Interviewer: A phenylalanine on a strand stands out at this site on a DUF2188 domain-containing protein from Acetobacteraceae.

The target sequence, possibly a single domain, is: MHTSRPIEVQGRFLGVAVTQPAANRGSSWRFIATDPAVEDLDGFTFPSPEEARRIAGLVMQHGREPAGGAARPTVAP

The starting nanobody is: QLQLVESGGGLVQAGGSMRLSCAASRNLYDVISGWHRQAPGKQRELVAKIFGSGTNEADSVKGRFTISRDNTKNTVYLQMNSLKVEDTAVYYCAAGSFGSRERYWGQGTQVTVSS

Backbone model:
Amino acid sequence: MHTSRPIEVQGRFLGVAVTQPAANRGSSWRFIATDPAVEDLDGFTFPSPEEARRIAGLVMQHGREPAGGAARPTVAP
Amino acid sequence: QLQLVESGGGLVQAGGSMRLSCAASRNLYDVISGWHRQAPGKQRELVAKIFGSGTNEADSVKGRFTISRDNTKNTVYLQMNSLKVEDTAVYYCAAGSFGSRERYWGQGTQVTVSS
């Protein structure tokens, strides 16, 4: 049985955290990114869905730019 | 800026273990950091990356290599177990901001696995 948890922050759906197939005991959660703001986290493993949400939220706040213009934030002067 | 200094490389026999260290000049909690490697005649490839409590090891090393970070020392580690000759490469520490192509690289450390 797979357990999956949607990862949503501030009303924005960022992806899904899924238990590893051999880790039904809930010690390892793989993040599947579905929003460009967090694509760098695709495939990451977290100890819990709560950690996946917290980290994805931090990344989302850094990568607020639209996907079409999302190459990078403004470089510092 | 961000400075990264690798250490821990060297010569090791197949089946052995080695730990690489990457000391950073500042806290890495707000960047993705990790390890890449480049074998002679091959393209540089991702080995493992870490951000916060999340990690991702490449399939070719999963189960054998483990990435970790000690935030109190601003240091990222790569624990390499069950080493194979094909793991021979220069290993580079890297860090970069989300959504940015700007990356900081260490000088590289040679890992040589002999049979």
């Amino acid at each position: 049985m797979h357990t999956s948890r949607p990862i949503e922050v501030q009303g924005r759906f960022l992806g899904v955290a899924v238990t590893q197939p051999a880790a039904n005991r809930g010690s390892s959660w793989r993040f599947i990114a579905t929003d460009p703001a967090v694509e760098d986290l695709d495939g990451f493993t977290f100890p819990s869905p709560e950690e996946a949400r917290r980290i994805a939220g931090l990344v989302m706040q850094h990568g607020r730019e639209p996907a079409g213009g999302a190459a990078r934030p403004t470089v510092a002067p | 800026q961000l400075q990264l200094v690798e250490s821990g490389g060297g010569l090791v026999q197949a089946g052995g273990s080695m730990r690489l260290s990457c000391a950073a000049s500042r806290n890495l909690y707000d960047v993705i950091s990790g390890w890449h490697r480049q074998a002679p005649g091959k393209q540089r490839e991702l080995v493992a990356k870490i951000f916060g409590s999340g990690t991702n090891e490449a399939d070719s090393v999963k189960g054998r290599f483990t990435i970790s970070r000690d935030n109190t020392k601003n240091t990222v580690y790569l624990q390499m177990n069950s080493l194979k000759v094909e793991d021979t490469a220069v290993y580079y520490c890297a860090a970069g901001s989300f959504g940015s192509r700007e990356r900081y690289w260490g000088q590289g450390t040679q890992v040589t696995v002999s049979s």

How do they meet?

Designer: Structures and binding effects here are computational predictions, with no experimental measurements behind them. Numbering each chain sequentially, that residue is target Phe44, and the binder's CDR2 loop rests Lys49, Phe51 and Asn56 against it. Each trial mutates the baseline, the best binder so far.

Interviewer: Does p.Lys49Met with p.Phe51Arg reduce the binder's affinity?

Designer: Yes, predicted affinity falls sharply. Both original residues touch target Phe44, and binder Phe51 also meets target Ile55 and Val59. The variant cannot be placed reliably. Burying arginine's charge in that hydrophobic patch may be costly, but either mutation could be responsible.

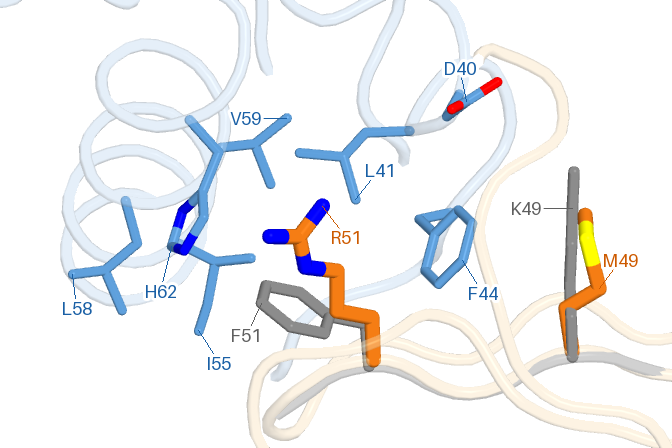
Mutations p.Lys49Met and p.Phe51Arg overlaid near target Phe44, Ile55 and Val59, with old side chains gray, new ones orange and target residues blue. Only one of the repeated predictions is pictured each time, with dashes for its possible hydrogen bonds; the description keeps to bonds found in a majority of the models.

Interviewer: Would a variant with p.Phe51Tyr and p.Gly99Ala outcompete the baseline?

Designer: Plausibly not; they are predicted to be evenly matched, and a tie keeps the baseline. The tyrosine retains target Ile55 and Val59 but leaves Phe44. In CDR3, alanine loses only a glancing contact with target Arg72.

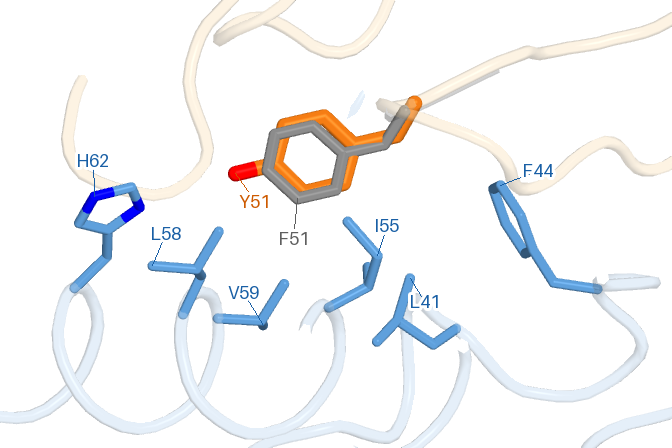
Mutation p.Phe51Tyr near target Phe44, Ile55 and Val59.

Interviewer: Can you tell me whether p.Ile32Leu with p.Ser53Gly improves or worsens binding?

Designer: It improves predicted binding, so both carry forward. In CDR1, Leu32 now grazes target Phe44. Binder Ser53 packs against target Pro47 and Glu51 and hydrogen-bonds to the latter; glycine gives up the packing and bonds through its backbone.

The binder shifts, its Tyr29 hydrogen-bonding to target Glu51 while its Asp30 forms a salt bridge with target Arg54 and touches Leu58. Binder Lys62 also escapes the like charge of target Arg30. Glycine's small size may permit this seating, though neither mutation is isolated.

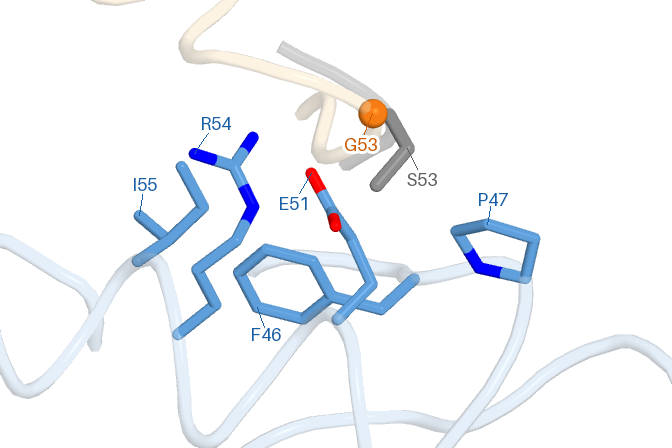
Mutation p.Ser53Gly near target Pro47, Glu51 and Arg54.

Interviewer: Does the variant with p.Arg101Gln and p.Glu102Arg bind less well than the baseline?

Designer: No, just as well in the prediction. The pose moves, but neither CDR3 position holds the target before or after, which may explain the tolerance.

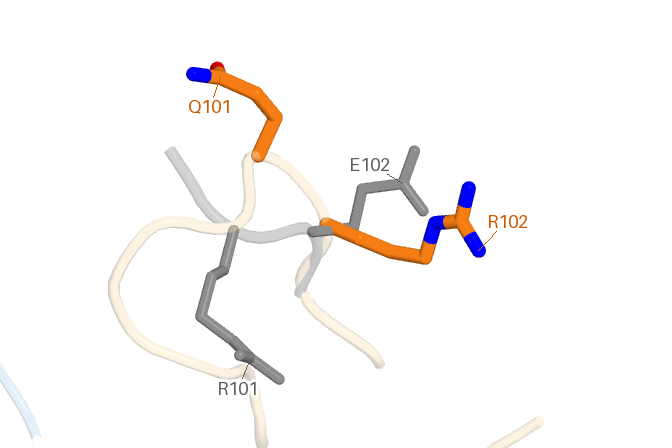
Mutations p.Arg101Gln and p.Glu102Arg, with no target residue close enough to draw.

Interviewer: Do p.Tyr29Phe and p.Ser100Thr reduce affinity?

Designer: No, computed affinity seems steady. Without its hydroxyl, binder residue 29 loses the hydrogen bond to target Glu51 and only brushes Glu51 and Arg54 in a shifted pose. That bond looks dispensable. Binder residue 100 remains unengaged.

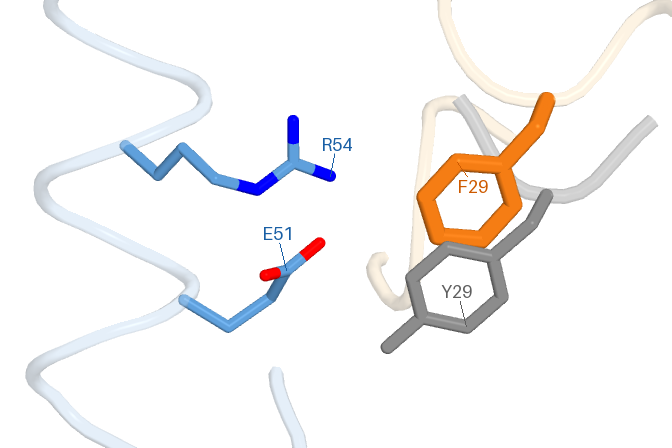
Mutation p.Tyr29Phe near target Glu51 and Arg54.

Interviewer: Would a binder carrying p.Phe98His and p.Tyr104Leu outcompete the baseline?

Designer: Plausibly not; the predictions are level. Binder Phe98, which touches target Val59 in the starting design, has no stable partner in this baseline. Nor does binder Tyr104, and neither replacement finds one despite a shift.

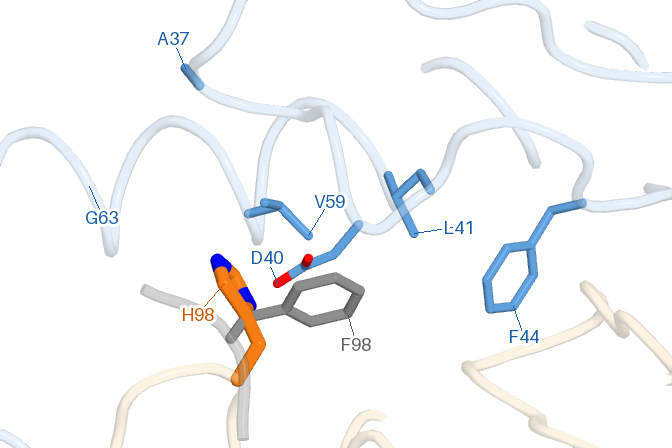
Mutation p.Phe98His with target Asp40, Phe44 and Val59.

Interviewer: Do p.Leu32Trp and p.Thr55Asn improve or worsen binding?

Designer: They worsen predicted binding and are dropped. The binder moves, and tryptophan loses leucine's light touch on target Phe44. Binder residue 55 keeps its backbone hydrogen bond to target Thr45. Tryptophan may be too bulky, but these small contact changes do not settle the cause.

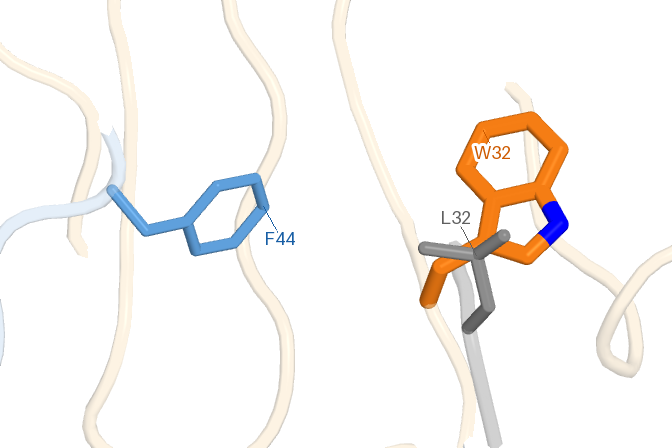
Mutation p.Leu32Trp with target Phe44.

Interviewer: With p.Phe98Asn and p.Ser100Gly, does the nanobody bind less well?

Designer: No, it is expected to bind equally well. Both previously unengaged positions reach target His62 in an altered pose, asparagine through a backbone hydrogen bond and glycine only faintly. Evidently new contacts need not bring a net gain.

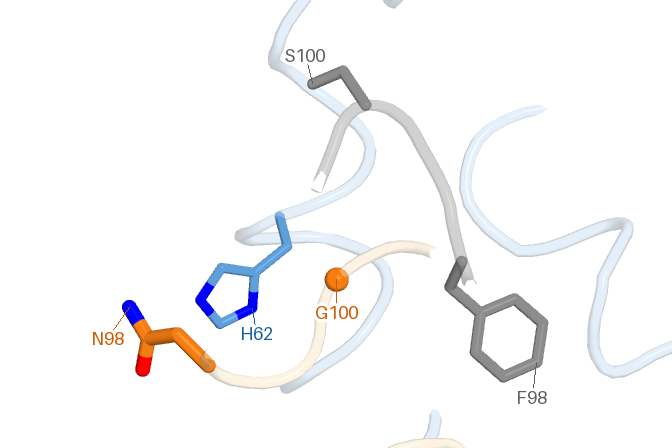
Mutations p.Phe98Asn and p.Ser100Gly near target His62.

Interviewer: Does p.Gly96Tyr with p.Phe98Tyr reduce affinity?

Designer: No, predicted affinity increases, and both join the baseline. The pose shifts, and these idle CDR3 positions engage. Binder Tyr96 lies against target Glu65 and Pro66. Binder Tyr98 hydrogen-bonds to target Asp40 and nestles against Val59 and the stretch from His62 to Glu65.

Binder Arg101 also bonds to the backbone of target His62, and binder Arg103 forms a salt bridge with target Glu65. Tyrosine's broad ring and polar tip plausibly suit this partly polar junction of helix and loop, though the credit belongs to the pair.

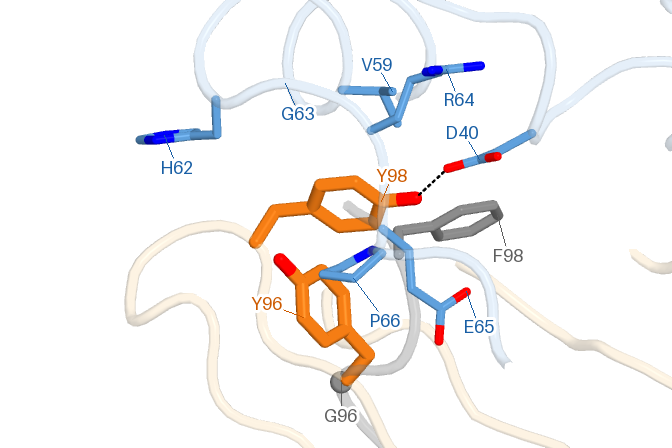
Mutations p.Gly96Tyr and p.Phe98Tyr near target Asp40, His62, Glu65 and Pro66.

Interviewer: Would the variant with p.Gly54Ala and p.Tyr98Arg outcompete this baseline?

Designer: No, it is predicted to lose heavily, and no dependable pose emerges. Binder Gly54 skims target Phe44, Thr45 and Phe46, where a methyl group might crowd the strand. Arginine removes the ring and hydroxyl that meet target Val59, His62 and Asp40. Either change could explain the loss.

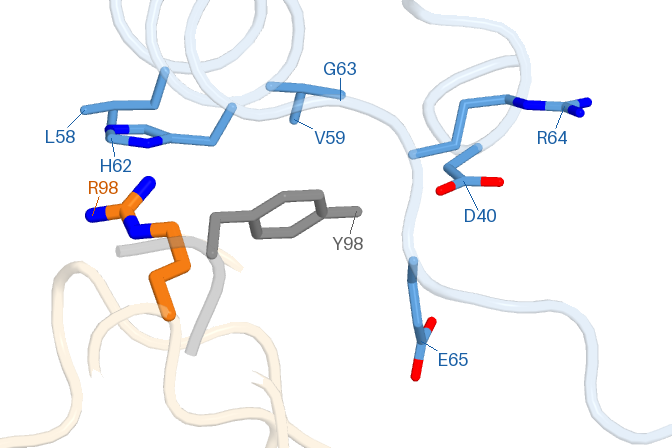
Mutation p.Tyr98Arg overlaid near target Asp40, Val59 and His62.

Interviewer: Can you tell me whether p.Gly53Tyr with p.Tyr96Trp helps or hurts binding?

Designer: Neither; the modelled effect is neutral. Binder Tyr53 keeps the backbone bond to target Glu51 and adds packing there and on Pro47, while tryptophan still covers target Glu65 and Pro66. Binder Arg101 gains bonds to the target backbone, but binder Tyr29, Asp30 and Phe51 lose target Glu51, Leu58 and Phe44, respectively. The changes may cancel.

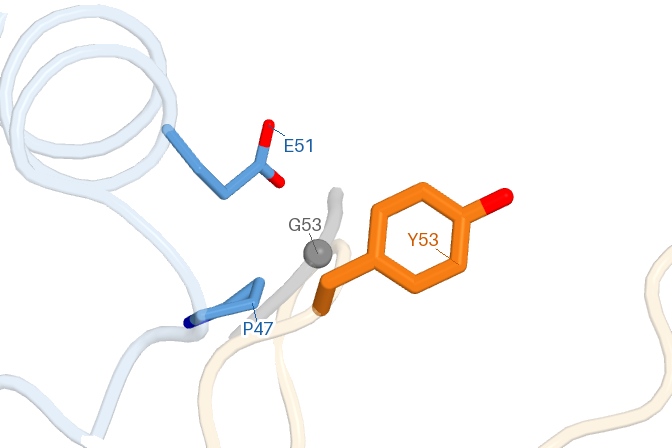
Mutation p.Gly53Tyr near target Pro47 and Glu51.

Interviewer: Does the variant with p.Leu32Asn and p.Asn56Ile bind less well?

Designer: Yes, far less well by prediction, with no trustworthy placement. Binder Leu32 grazes target Phe44 and Glu65, while binder Asn56 bonds to the backbone of target Asp42 and touches Gly43 and Phe44. Added polarity beside that phenylalanine, or a branched side chain against the strand, might disrupt the fit.

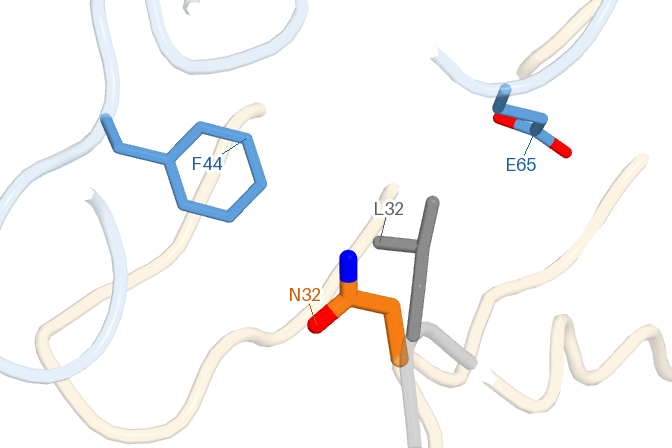
Mutation p.Leu32Asn overlaid near target Phe44 and Glu65.

Interviewer: Do p.Phe51Ile and p.Gly99Thr lower affinity?

Designer: No, computed affinity rises, and both are kept. Isoleucine retains target Phe44 and Ile55 but gives up Leu58 and Val59. Threonine turns a faint touch on target His62 into packing, while binder Lys49 loses a bond to the backbone of target Asp40. The added packing may help, but the contacts do not fully explain the gain.

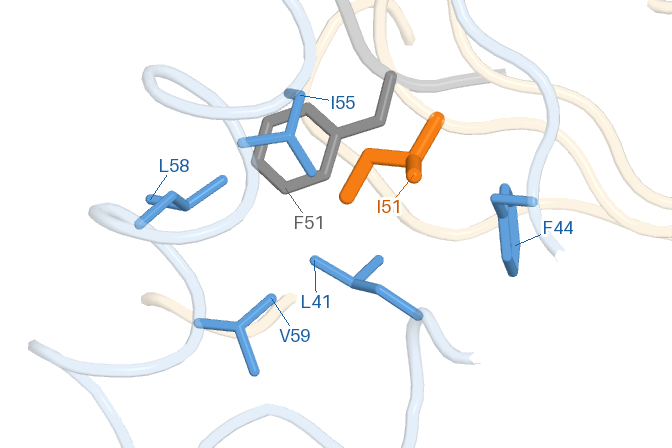
Mutation p.Phe51Ile near target Phe44 and Ile55.

Interviewer: Would p.Tyr29Phe and p.Thr99Pro let the binder outcompete the baseline?

Designer: Plausibly not; the prediction is a tie. Phenylalanine again forfeits the hydrogen bond to target Glu51. Proline rests on target His62 as threonine does, suggesting that this contact needs no hydroxyl.

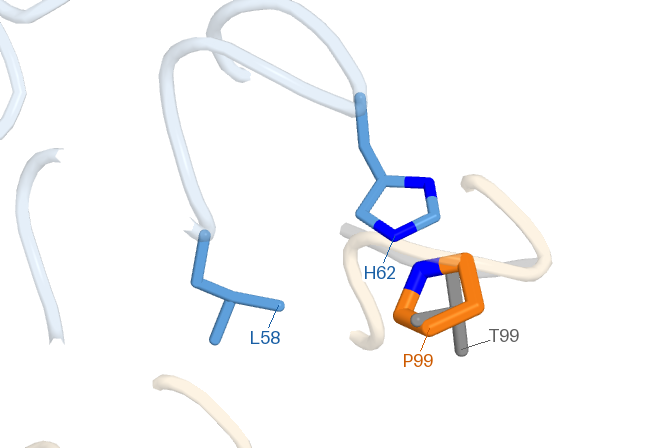
Mutation p.Thr99Pro near target Leu58 and His62.

Interviewer: Does p.Val31Leu with p.Asn56Ala improve or worsen binding?

Designer: Neither, according to the prediction. Binder residue 31 has no lasting contact either way, and alanine still meets target Phe44. Asparagine's amide therefore seems unnecessary here.

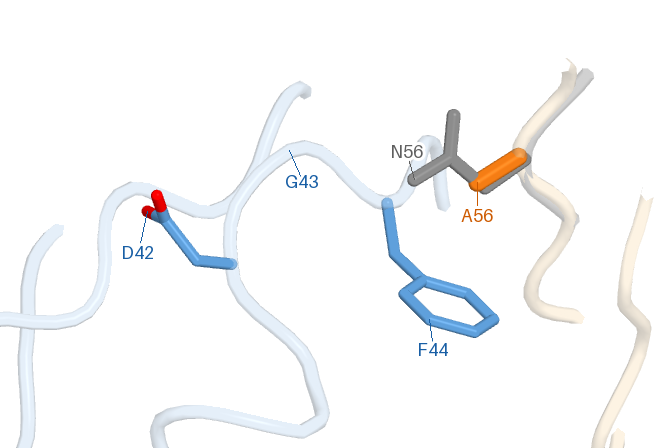
Mutation p.Asn56Ala near target Asp42, Gly43 and Phe44.

Interviewer: Does a variant with p.Thr55Ile and p.Arg103Glu bind less well?

Designer: No, modelled binding is about equal. Isoleucine preserves the bond to target Thr45, which joins backbone to backbone. Glutamate loses the salt bridge to target Glu65. As the pose adjusts, binder Tyr96 trades target Glu65 and Pro66 for Arg64, and binder Arg101 bonds to target Gly63, perhaps compensating.

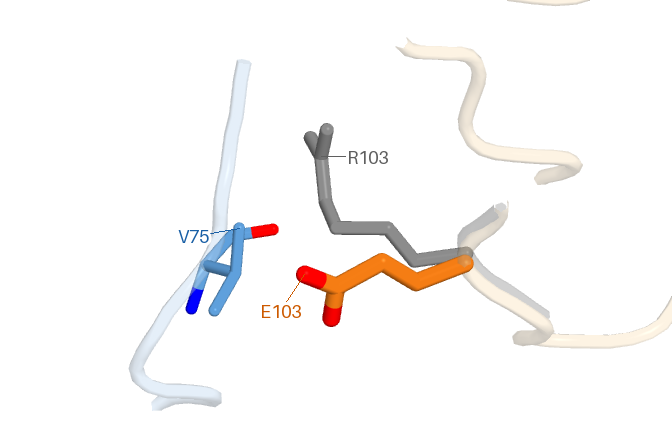
Mutation p.Arg103Glu with target Val75.

Interviewer: Does p.Arg101Gln with p.Arg103Glu reduce affinity?

Designer: No, predicted affinity holds steady. Glutamine keeps arginine's hydrogen bond to the backbone of target His62. In a shifted pose, glutamate exchanges the bridge to target Glu65 for packing and a hydrogen bond with target Thr74, so that bridge again looks replaceable.

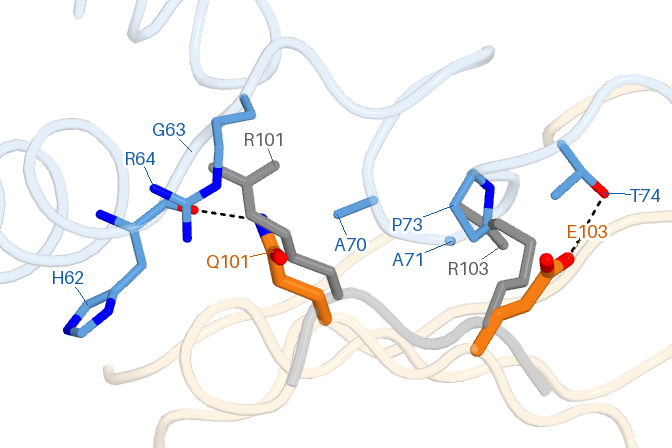
Mutations p.Arg101Gln and p.Arg103Glu near target His62 and Thr74.

Interviewer: Which design comes out best overall?

Designer: The one carrying p.Ile32Leu, p.Phe51Ile, p.Ser53Gly, p.Gly96Tyr, p.Phe98Tyr and p.Gly99Thr. It is predicted to bind far better than the start, with a confidently modelled interface.

Its sequence is: QLQLVESGGGLVQAGGSMRLSCAASRNLYDVLSGWHRQAPGKQRELVAKIIGGGTNEADSVKGRFTISRDNTKNTVYLQMNSLKVEDTAVYYCAAYSYTSRERYWGQGTQVTVSS

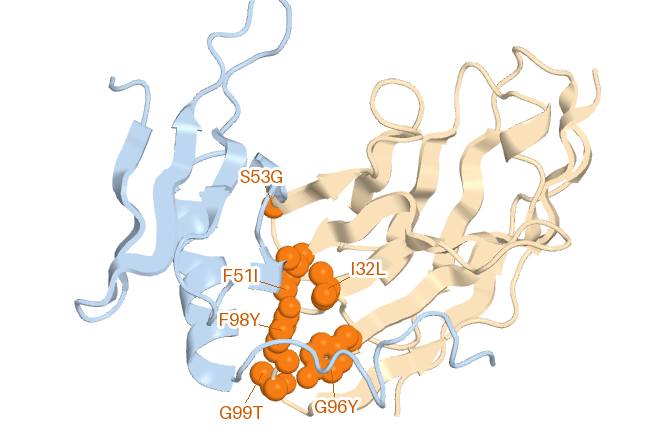
The final complex, with the target pale blue, the binder pale orange and side chains that differ from the start as orange spheres.

Interviewer: What does this target want from a binder?

Designer: In CDR2, the predictions favor a hydrophobic residue at binder position 51 against target Phe44 and Ile55. Backbone hydrogen bonds from binder positions 53 and 55 reach target Glu51 and Thr45 and survive different side chains. In CDR1, Asp30 pairs with target Arg54.

In CDR3, they favor an aromatic at 96 against target Glu65 and Pro66, tyrosine at 98 reaching target Asp40, and a compact residue at 99 on target His62. The binder's Tyr29 hydroxyl and its positive charges at 101 and 103 look optional.

They disfavor combinations that put arginine at binder position 51 or 98, or tryptophan or asparagine at 32. Those warnings come from paired mutations, so the accompanying binder Met49, Ala54, Asn55 and Ile56 deserve caution too.